# Supplementary Note: Mutational Analysis of an Antibody Fv against Immunity Protein 51

The target is immunity protein 51 from Methylobacteriaceae; the sequence shown may be a single domain of it. The binder is an antibody Fv, a paired VH and VL.

Target sequence: MAAGPSTDRETYAPFILGRSLLLVDPGLTAKAGIFRRRTGWIGNGYDWQSVATTVLTMRHPDMSGRIAFDSSADMFVARGDPADLIILAGAMRTAYHDDGLLTDVLSRAVLD

Starting design, VH and VL: VH: DVQLQESGPSLVKPSQTLSLTCSVTGDSDTTDAYSWIRKFPGNRLEYMGYVNRGGKANYNPSLKSRISITRDTSKNQYYLDLNSVTTEDTATYYCANANFEYWGQGTLVTVSA VL: DIVLTQSPATLSVTPGNSVSLSCRASQSVKDALHWYQQKSHESPRLLIKYATELESGIPSRFRGRGRGTRFRLSINSVETEDFGMYFCQQIFSRPYTFGGGTKLEIK

Computed backbone of the complex, before any changes:
């Protein structure tokens, strides 16, 4: 069983890990400035989904086929097995809090 | 600088497919997506959809399955197909880049029997 | 779809005076709202990005403000080249809808 996936809101902040991995405001749009350095990016839930897709391709390609997305403008949403979501949550938190890494991920990302 | 130019027929009969081309010159590597927008008589603008650098499209639900937006990367061209047109599709059609900074000049398409 | 309501529909002004145009969204678009000018027989011209950022080459008499659901475009000391249509567009949630426009005309 994956350790600590269900209700630990602070471990992966600002992402919320439960049955799905979520990002909502205020954390969602807080990084809009970094996204907007690229033409056509605004930092909404669709754009965070593109970050997640790119992170999976770069660092966890074996997982990319097992993660499903259901994002909207207001919310990033990833679904998958609890163990996979723990790994994704850690990677997304790391990118969130490291502007250089987030910038590098975005340089490789494609608009959804 | 990026320049966009719409081309295609100015007159289309009802029930036919409206097909337009957006030709892009300049540095297209700075743009991830290209959009189609139309302006109806009476100054109402409608966002129609886009196609991204990878060829994936996203459409306004109001156009349902009538719309197709595609690209040809070798020609740096972007295409709009709108099926089963009616007189209500009469509009000036524009293409624009991802941040809407660059627009084509627009092409008026009249749908008339 | 997010509905953008622009008011007034028409605004008459004498050159040299200042005006303020309104755009109201049916739900929050954060600051992801653009303003355009469109003159007769021309393409839309981007004026303001992300509610408040002046586009390169646009005169400083144009100023945008607002966030969430309420936005305004101000033009200080209107000049004769400013007459025409003004549109807001939200670029937060697909589809990226436009307002119905405000016509700025000479009084």
């Amino acid at each position: 069983m994956a350790a600590g996936p269900s209700t630990d809101r602070e471990t992966y902040a600002p992402f919320i890990l439960g049955r799905s991995l979520l990002l909502v405001d205020p954390g969602l749009t807080a990084k809009a400035g970094i996204f907007r350095r690229r033409t056509g990016w605004i930092g909404n839930g669709y754009d965070w989904q593109s970050v997640a897709t790119t992170v999976l391709t770069m660092r966890h390609p074996d997982m990319s086929g097992r993660i499903a997305f259901d994002s909207s403008a207001d919310m990033f949403v990833a679904r998958g097995d609890p163990a996979d979501l723990i790994i994704l949550a850690g990677a997304m938190r790391t990118a969130y809090h490291d502007d250089g890494l987030l910038t590098d991920v975005l340089s490789r990302a494609v608009l959804d | 600088d990026v320049q966009l130019q719409e081309s295609g027929p100015s007159l289309v009969k009802p029930s036919q497919t409206l097909s337009l081309t957006c030709s892009v010159t300049g540095d297209s590597d700075t743009t991830d997506a290209y959009s189609w927008i139309r302006k109806f008589p009476g100054n109402r603008l409608e966002y129609m959809g886009y196609v991204n650098r990878g060829g994936k499209a996203n459409y306004n639900p109001s156009l349902k399955s009538r719309i197709s937006i595609t690209r040809d990367t070798s020609k740096n061209q972007y295409y709009l197909d709108l099926n089963s047109v009616t007189t209500e599709d009469t509009a000036t059609y524009y293409c624009a880049n991802a941040n809407f900074e660059y627009w084509g000049q627009g092409t008026l398409v009249t749908v008339s029997a | 779809d997010i509905v953008l309501t622009q008011s007034p529909a028409t605004l008459s002004v004498t050159p040299g005076n200042s005006v303020s145009l309104s755009c109201r969204a049916s739900q929050s678009v954060k600051d992801a709202l653009h303003w355009y000018q469109q003159k007769s027989h021309e393409s839309p011209r981007l004026l303001i990005k992300y509610a408040t950022e002046l586009e390169s080459g646009i005169p400083s008499r144009f100023r945008g403000r607002g966030r969430g659901t309420r936005f305004r475009l101000s033009i200080n000391s209107v000049e004769t080249e400013d007459f025409g249509m003004y549109f807001c567009q939200q670029i937060f949630s697909r589809p990226y809808t436009f307002g119905g426009g405000t016509k700025l005309e000479i009084k």

Residues are numbered sequentially along each chain, not by an antibody scheme. Every structure here is a computed model, and every verdict on binding is a prediction derived from the modelled interface, not a measurement.

The site combines helical residues (T29, R36, Y46) with loops, including R38 to N44 and the C-terminal stretch A109 to D112. It is mixed in character: acidic D25, D74 and D112, basic R36 and R38, and hydrophobic W41, I42, V110 and L111. In the starting model, VH lies mainly over T39, W41 and the C-terminal stretch. VL covers the helical residues, I42, N44, A73 and D74, and also reaches D112 through R94.

## 1. VL A32T/F92R

As a variant of the current lead, here the starting design, A32T/F92R is predicted to be a weaker binder of the target. A32, in CDR-L1, has no steady target contact, and T32 only grazes R36 and I42. In CDR-L3, F92 lies against N44, A73 and D74, and its backbone hydrogen-bonds to N44. R92 forms a salt bridge with D74 but loses those other contacts, and R94 no longer rests against Y46. One new charge pair probably does not repay the lost aromatic surface, though the two mutations are not separated. The lead is unchanged.

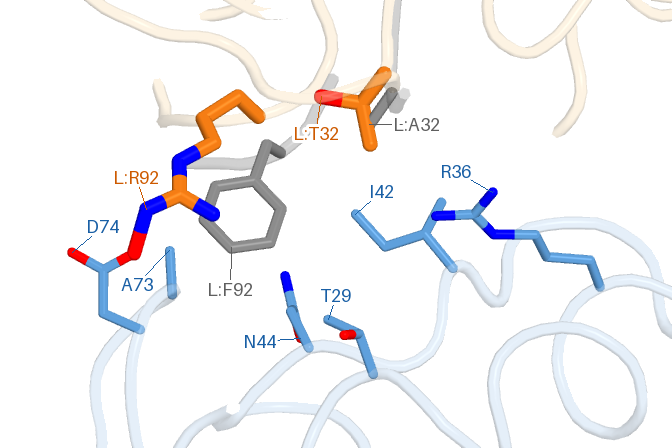
VL A32T/F92R near target residues R36, I42, N44, A73 and D74, with the old side chains gray, the new ones orange and the target blue. Each close-up shows one of several predicted models, with close polar atoms joined by dashes; only those that persist from model to model count as bonds in the text.

## 2. VH R53E

Were the binder to take on R53E, the predicted result would be essentially no change in binding. R53, in CDR-H2, sits near the target's R38, an unfavorable pairing of like charges, yet its side chain hydrogen-bonds to the backbone of A109. E53 has neither feature and rests against V110 instead. Relief from repulsion may roughly offset the lost hydrogen bond. The lead stays as it was.

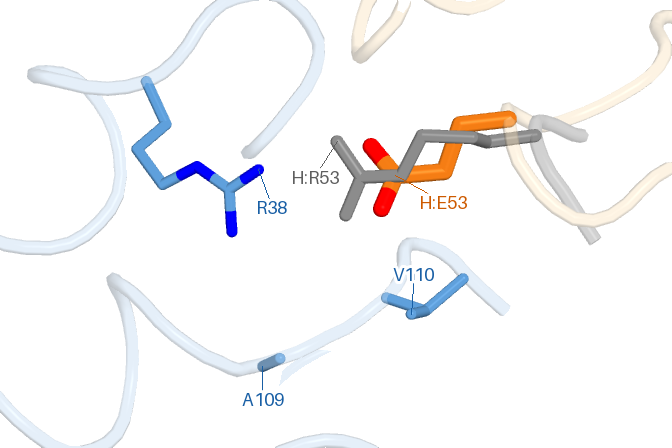
VH R53E, shown with target residues R38, A109 and V110.

## 3. VH N99F

Re: N99F on this binder, the mutant is predicted to bind the target more loosely. N99, in CDR-H3, lies against T39. The larger, nonpolar F99 reaches T39, G40 and L111, so its own contacts increase, while VL F92 loses its packing against N44. That distant loss is the only visible cost, and the contacts do not fully explain the result. The lead is retained.

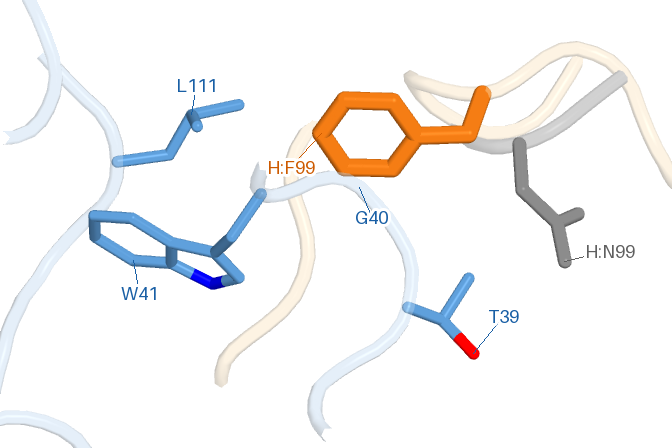
VH N99F, shown with target residues T39, G40, W41 and L111.

## 4. VH N52P with VL Y50G

The predicted outcome of VH N52P with VL Y50G is a large loss of binding to the target. VH N52, in CDR-H2, touches V110, and its side chain hydrogen-bonds to the backbone of L111. VL Y50, in CDR-L2, lies against R36 and I42. Proline has no side-chain group to replace the amide's hydrogen bond, and glycine has no side chain to cover R36 and I42. Either deficit could matter, but the mutant's placement is too uncertain to read contacts from, and the pair cannot be untangled. The lead does not change.

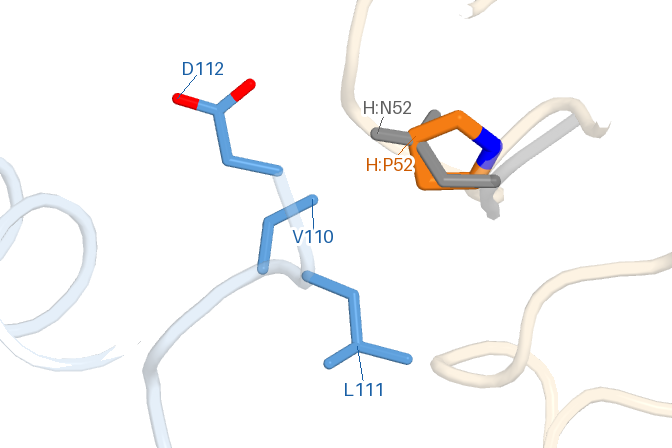
VH N52P, shown with target residues V110, L111 and D112.

## 5. VL R94S

As a variant of the current lead, R94S is predicted to be a far weaker binder of the target. R94, in CDR-L3, rests against Y46, forms a salt bridge with D112 and hydrogen-bonds through its side chain to that residue's backbone. Serine is short and uncharged, so it probably cannot replace this combination. The model gives no reliable position for the mutant, so its new contacts remain unknown. The lead carries on unaltered.

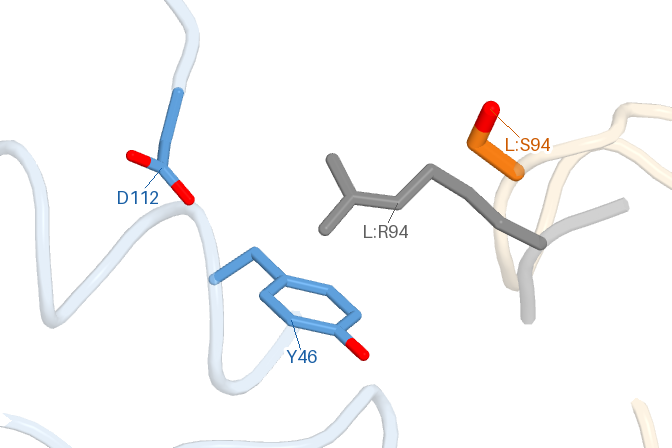
VL R94S, shown with target residues Y46 and D112.

## 6. VL Y50K

Were the binder to take on Y50K, the predicted result would be a loss of binding. Y50, in CDR-L2, covers R36 and I42 with its aromatic ring. K50 still touches R36 but sets a positive charge beside another, and the contact with I42 disappears. VL F92 also loses its packing against N44. Charge repulsion at R36 is a likely contributor. The mutation is not carried forward.

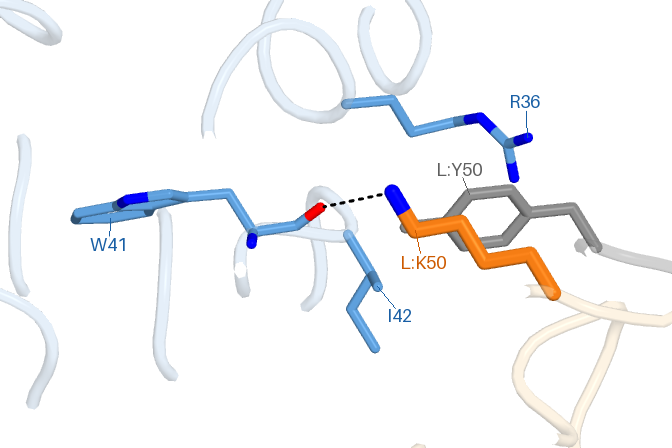
VL Y50K, shown with target residues R36, W41 and I42.

## 7. VH A33V with VL K30H

Re: VH A33V with VL K30H on this binder, the mutant is predicted to bind the target more tightly. VH A33, in CDR-H1, makes only slight contact with L111, whereas V33 lies firmly against it. VL K30, in CDR-L1, forms salt bridges with D25 and D74 and touches T29; H30 keeps the T29 contact and hydrogen-bonds to D25. There are costs too: VL Y50 loses I42, and R94 loses its salt bridge with D112. Better hydrophobic contact at L111 may help, but the pair does not show which mutation matters. Both enter the new lead.

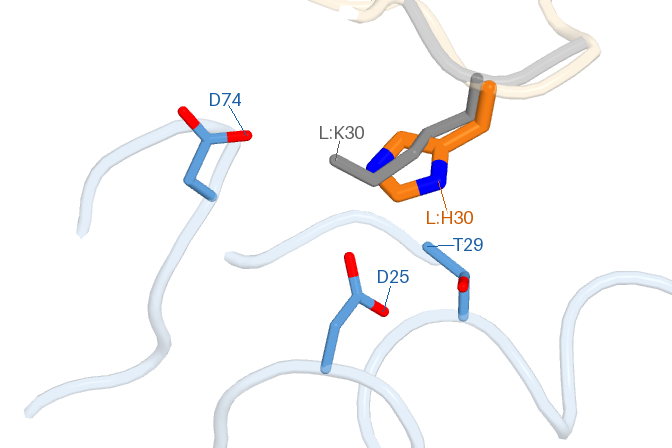
VL K30H, shown with target residues D25, T29 and D74.

## 8. VL F92R/R94T

The predicted outcome of F92R/R94T is a large loss of binding to the target. In the current lead, F92 still covers N44, A73 and D74, while R94 rests against Y46 and hydrogen-bonds to the backbone of D112. The double mutant removes an aromatic ring and shortens a long, charged side chain, which plausibly weakens both areas. No dependable pose emerges, so the replacement contacts cannot be described or the two effects divided. The lead remains in place.

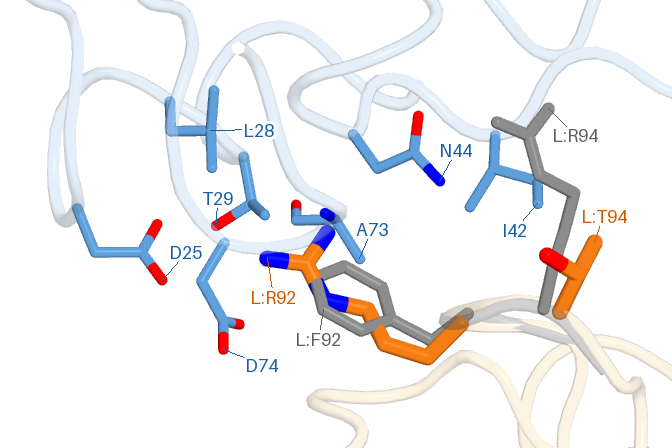
VL F92R/R94T laid onto the earlier design's pose, with target residues including D25, N44, A73 and D74.

## 9. VH T31S with VL F92W

As a variant of the current lead, VH T31S with VL F92W is predicted to be a stronger binder of the target. VH residue 31, in CDR-H1, has no steady target contact before or after. VL W92 keeps its backbone hydrogen bond to N44 and its packing against N44, A73 and D74, then adds L28, T29, I42 and a hydrogen bond to D74. Tryptophan is larger than phenylalanine, and its side chain can hydrogen-bond, which suits this mixed surface. The contacts point toward W92, although T31S is not tested alone. Both mutations join the lead.

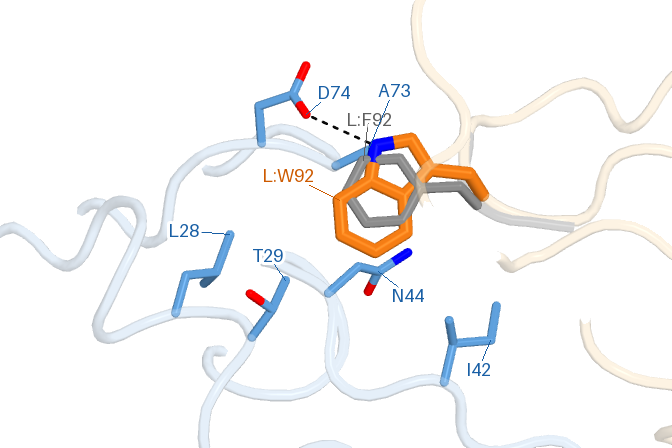
VL F92W, shown with target residues L28, T29, I42, N44, A73 and D74.

## 10. VH R53P with VL W92Y

Were the binder to take on VH R53P with VL W92Y, the predicted result would be a large loss of binding. VH R53 hydrogen-bonds to the backbone of A109, which proline's side chain cannot do. VL Y92 is still aromatic and polar but smaller than W92, so it may cover less of the surface. The mutant has no trustworthy pose, and the loss cannot be assigned to either position. The lead is kept.

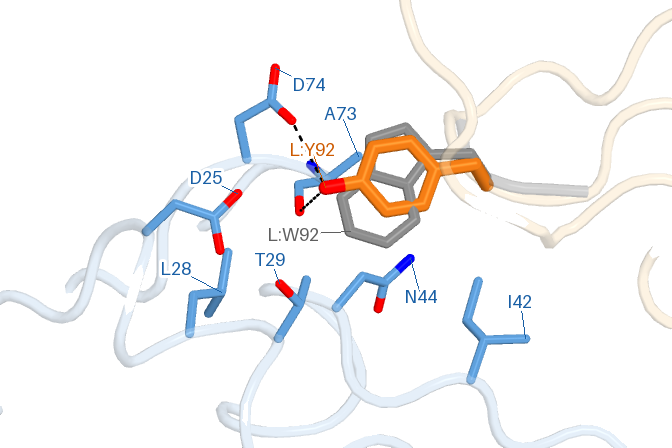
VL W92Y, shown with target residues D25, L28, T29, I42, N44, A73 and D74.

## 11. VH Y50W with VL I91D

Re: VH Y50W with VL I91D on this binder, the mutant is predicted to bind the target more loosely. VH Y50, in CDR-H2, hydrogen-bonds through its side chain to the backbone of D112; W50 only rests against D112. VL I91, in CDR-L3, lies against I42, while D91 makes only slight contact with I42 and N44. A charged side chain is a poor match for hydrophobic I42, but the lost hydrogen bond may count as well. Neither mutation is adopted.

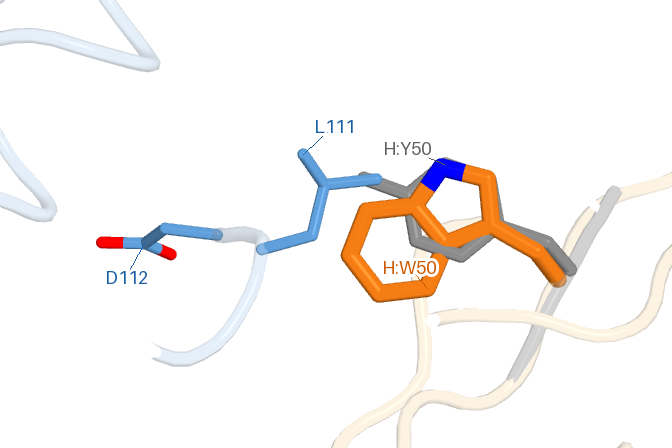
VH Y50W, shown with target residues L111 and D112.

## 12. VH N52Y with VL Y96F

The predicted outcome of VH N52Y with VL Y96F is a large loss of binding to the target. VH Y52 touches V110 and L111 and hydrogen-bonds to the backbone of A109, but N52's hydrogen bond to the backbone of L111 is gone. VH D32 also loses its hydrogen bond to W41, and R53 loses its bond to A109. VL Y96, in CDR-L3, makes only marginal contact with I42, and F96 makes none that is steady. The larger ring at VH 52 may disturb its neighbors, though Y96F is not excluded as a contributor. The lead holds.

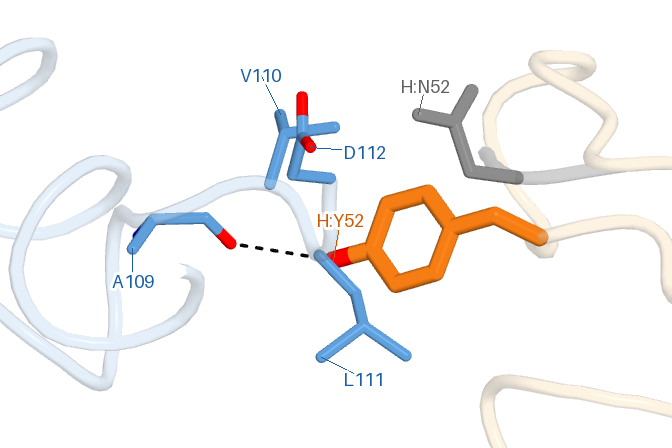
VH N52Y, shown with target residues A109, V110, L111 and D112.

## 13. VL S93D

As a variant of the current lead, S93D is predicted to be a stronger binder of the target. S93, in CDR-L3, only brushes A73, while D93 lies more fully against it. Elsewhere, W92 gives up its packing against I42 and D74, and VL Y50 loses a hydrogen bond to the backbone of W41. The contacts therefore do not clearly explain the gain. Because the mutation is tested alone, however, the predicted benefit belongs to it. D93 becomes part of the lead.

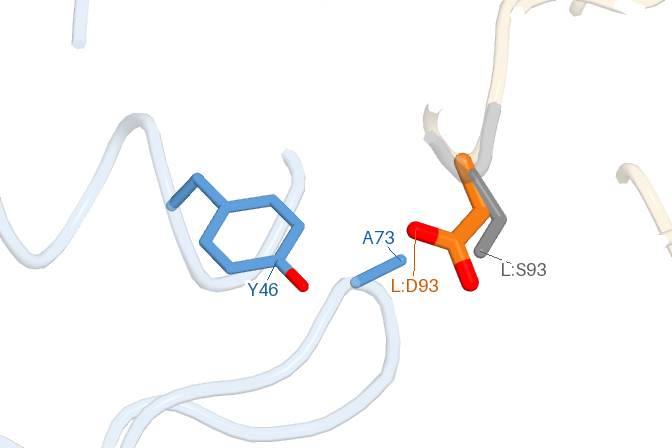
VL S93D, shown with target residues Y46 and A73.

## 14. VL I91R/W92N

Were the binder to take on I91R/W92N, the predicted result would be a large loss of binding. I91 lies against I42, but R91 merely grazes it. N92 keeps the backbone hydrogen bond to N44 yet loses the packing against L28, T29, N44 and A73 and the hydrogen bond to D74. New hydrogen bonds appear elsewhere, including D93 to Y46, without rescuing the prediction. Loss of nonpolar and aromatic surface is a reasonable explanation, shared between two positions. The lead is not replaced.

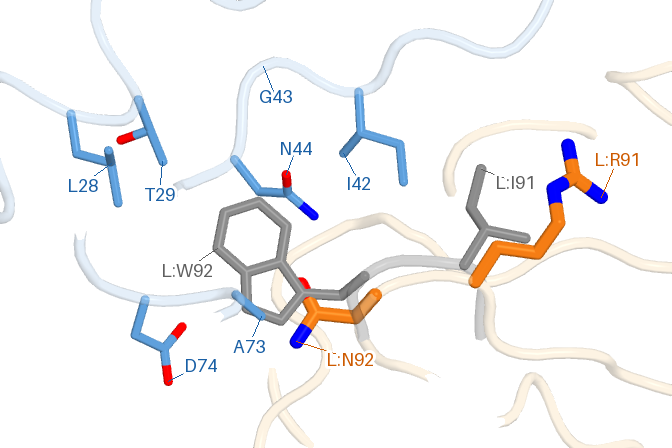
VL I91R/W92N, shown with target residues including L28, T29, I42, N44, A73 and D74.

## 15. VH N52H

Re: N52H on this binder, the mutant is predicted to bind the target much more loosely. N52 hydrogen-bonds through its side chain to the backbone of L111. H52 instead lies against V110 and L111, and VH D32 loses both its hydrogen bond to W41 and its contact with L111. Some packing is gained elsewhere, but it does not compensate. The bulkier ring seems a poor substitute for the compact amide. The lead stands.

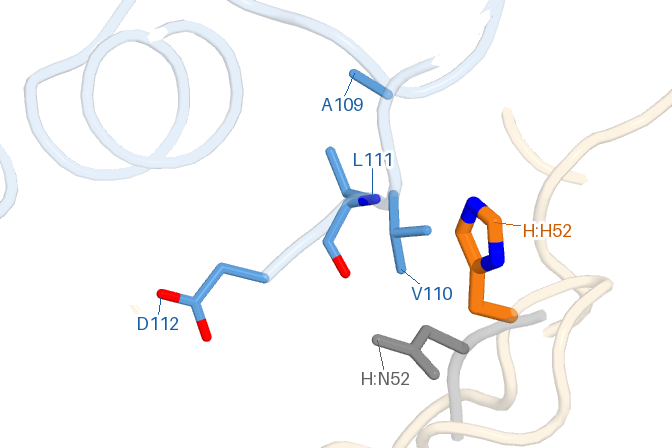
VH N52H, shown with target residues A109, V110, L111 and D112.

## Final design

The overall best is the lead established by S93D. It carries VH T31S and A33V and VL K30H, F92W and S93D, and is predicted to bind far better than the starting design.

Final design, VH and VL: VH: DVQLQESGPSLVKPSQTLSLTCSVTGDSDTSDVYSWIRKFPGNRLEYMGYVNRGGKANYNPSLKSRISITRDTSKNQYYLDLNSVTTEDTATYYCANANFEYWGQGTLVTVSA VL: DIVLTQSPATLSVTPGNSVSLSCRASQSVHDALHWYQQKSHESPRLLIKYATELESGIPSRFRGRGRGTRFRLSINSVETEDFGMYFCQQIWDRPYTFGGGTKLEIK

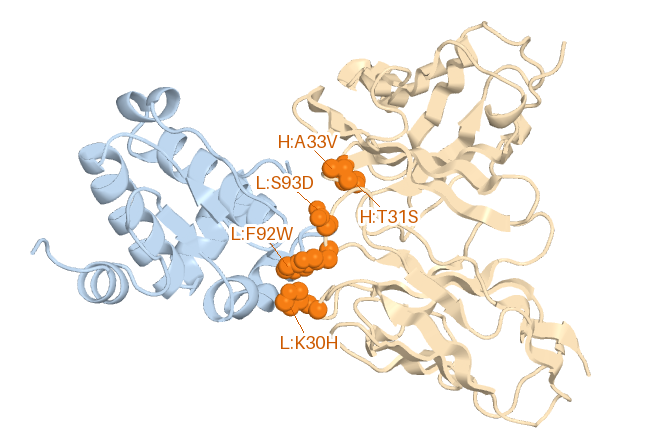
The whole final complex, with the target pale blue, the binder pale orange and the side chains that differ from the start shown as orange spheres.

## What this target wants from a binder

The predictions favor a broad aromatic side chain at VL 92, over L28, T29, N44, A73 and D74. Tryptophan fares best, although it arrives with T31S; arginine, asparagine and tyrosine all appear in losing pairs. Beside it, aspartate at VL 93 is favored on its own evidence.

At the C-terminal stretch, polar side chains that reach the target's backbone matter. VH N52 is the clearest case: histidine alone is much worse, and proline and tyrosine fail in pairs. VL R94 should stay long and positively charged, since serine alone is heavily penalized. VH Y50 probably merits keeping for its hydrogen bond to D112, but tryptophan there is tested only alongside I91D.

VL Y50 favors an aromatic ring over a positive charge beside R36. VL I91 appears to prefer a nonpolar side chain against I42, with that evidence coming only from pairs. VH 53 tolerates glutamate, while proline remains suspect. VH N99 is better left compact than enlarged to phenylalanine. Valine at VH 33 and histidine at VL 30 are favored together, with their separate effects unresolved.

What to avoid, on these predictions, is trading a well-placed hydrogen bond for bulk, or aromatic cover for a lone charge. A longer list of contacts is not by itself a sign of a better design.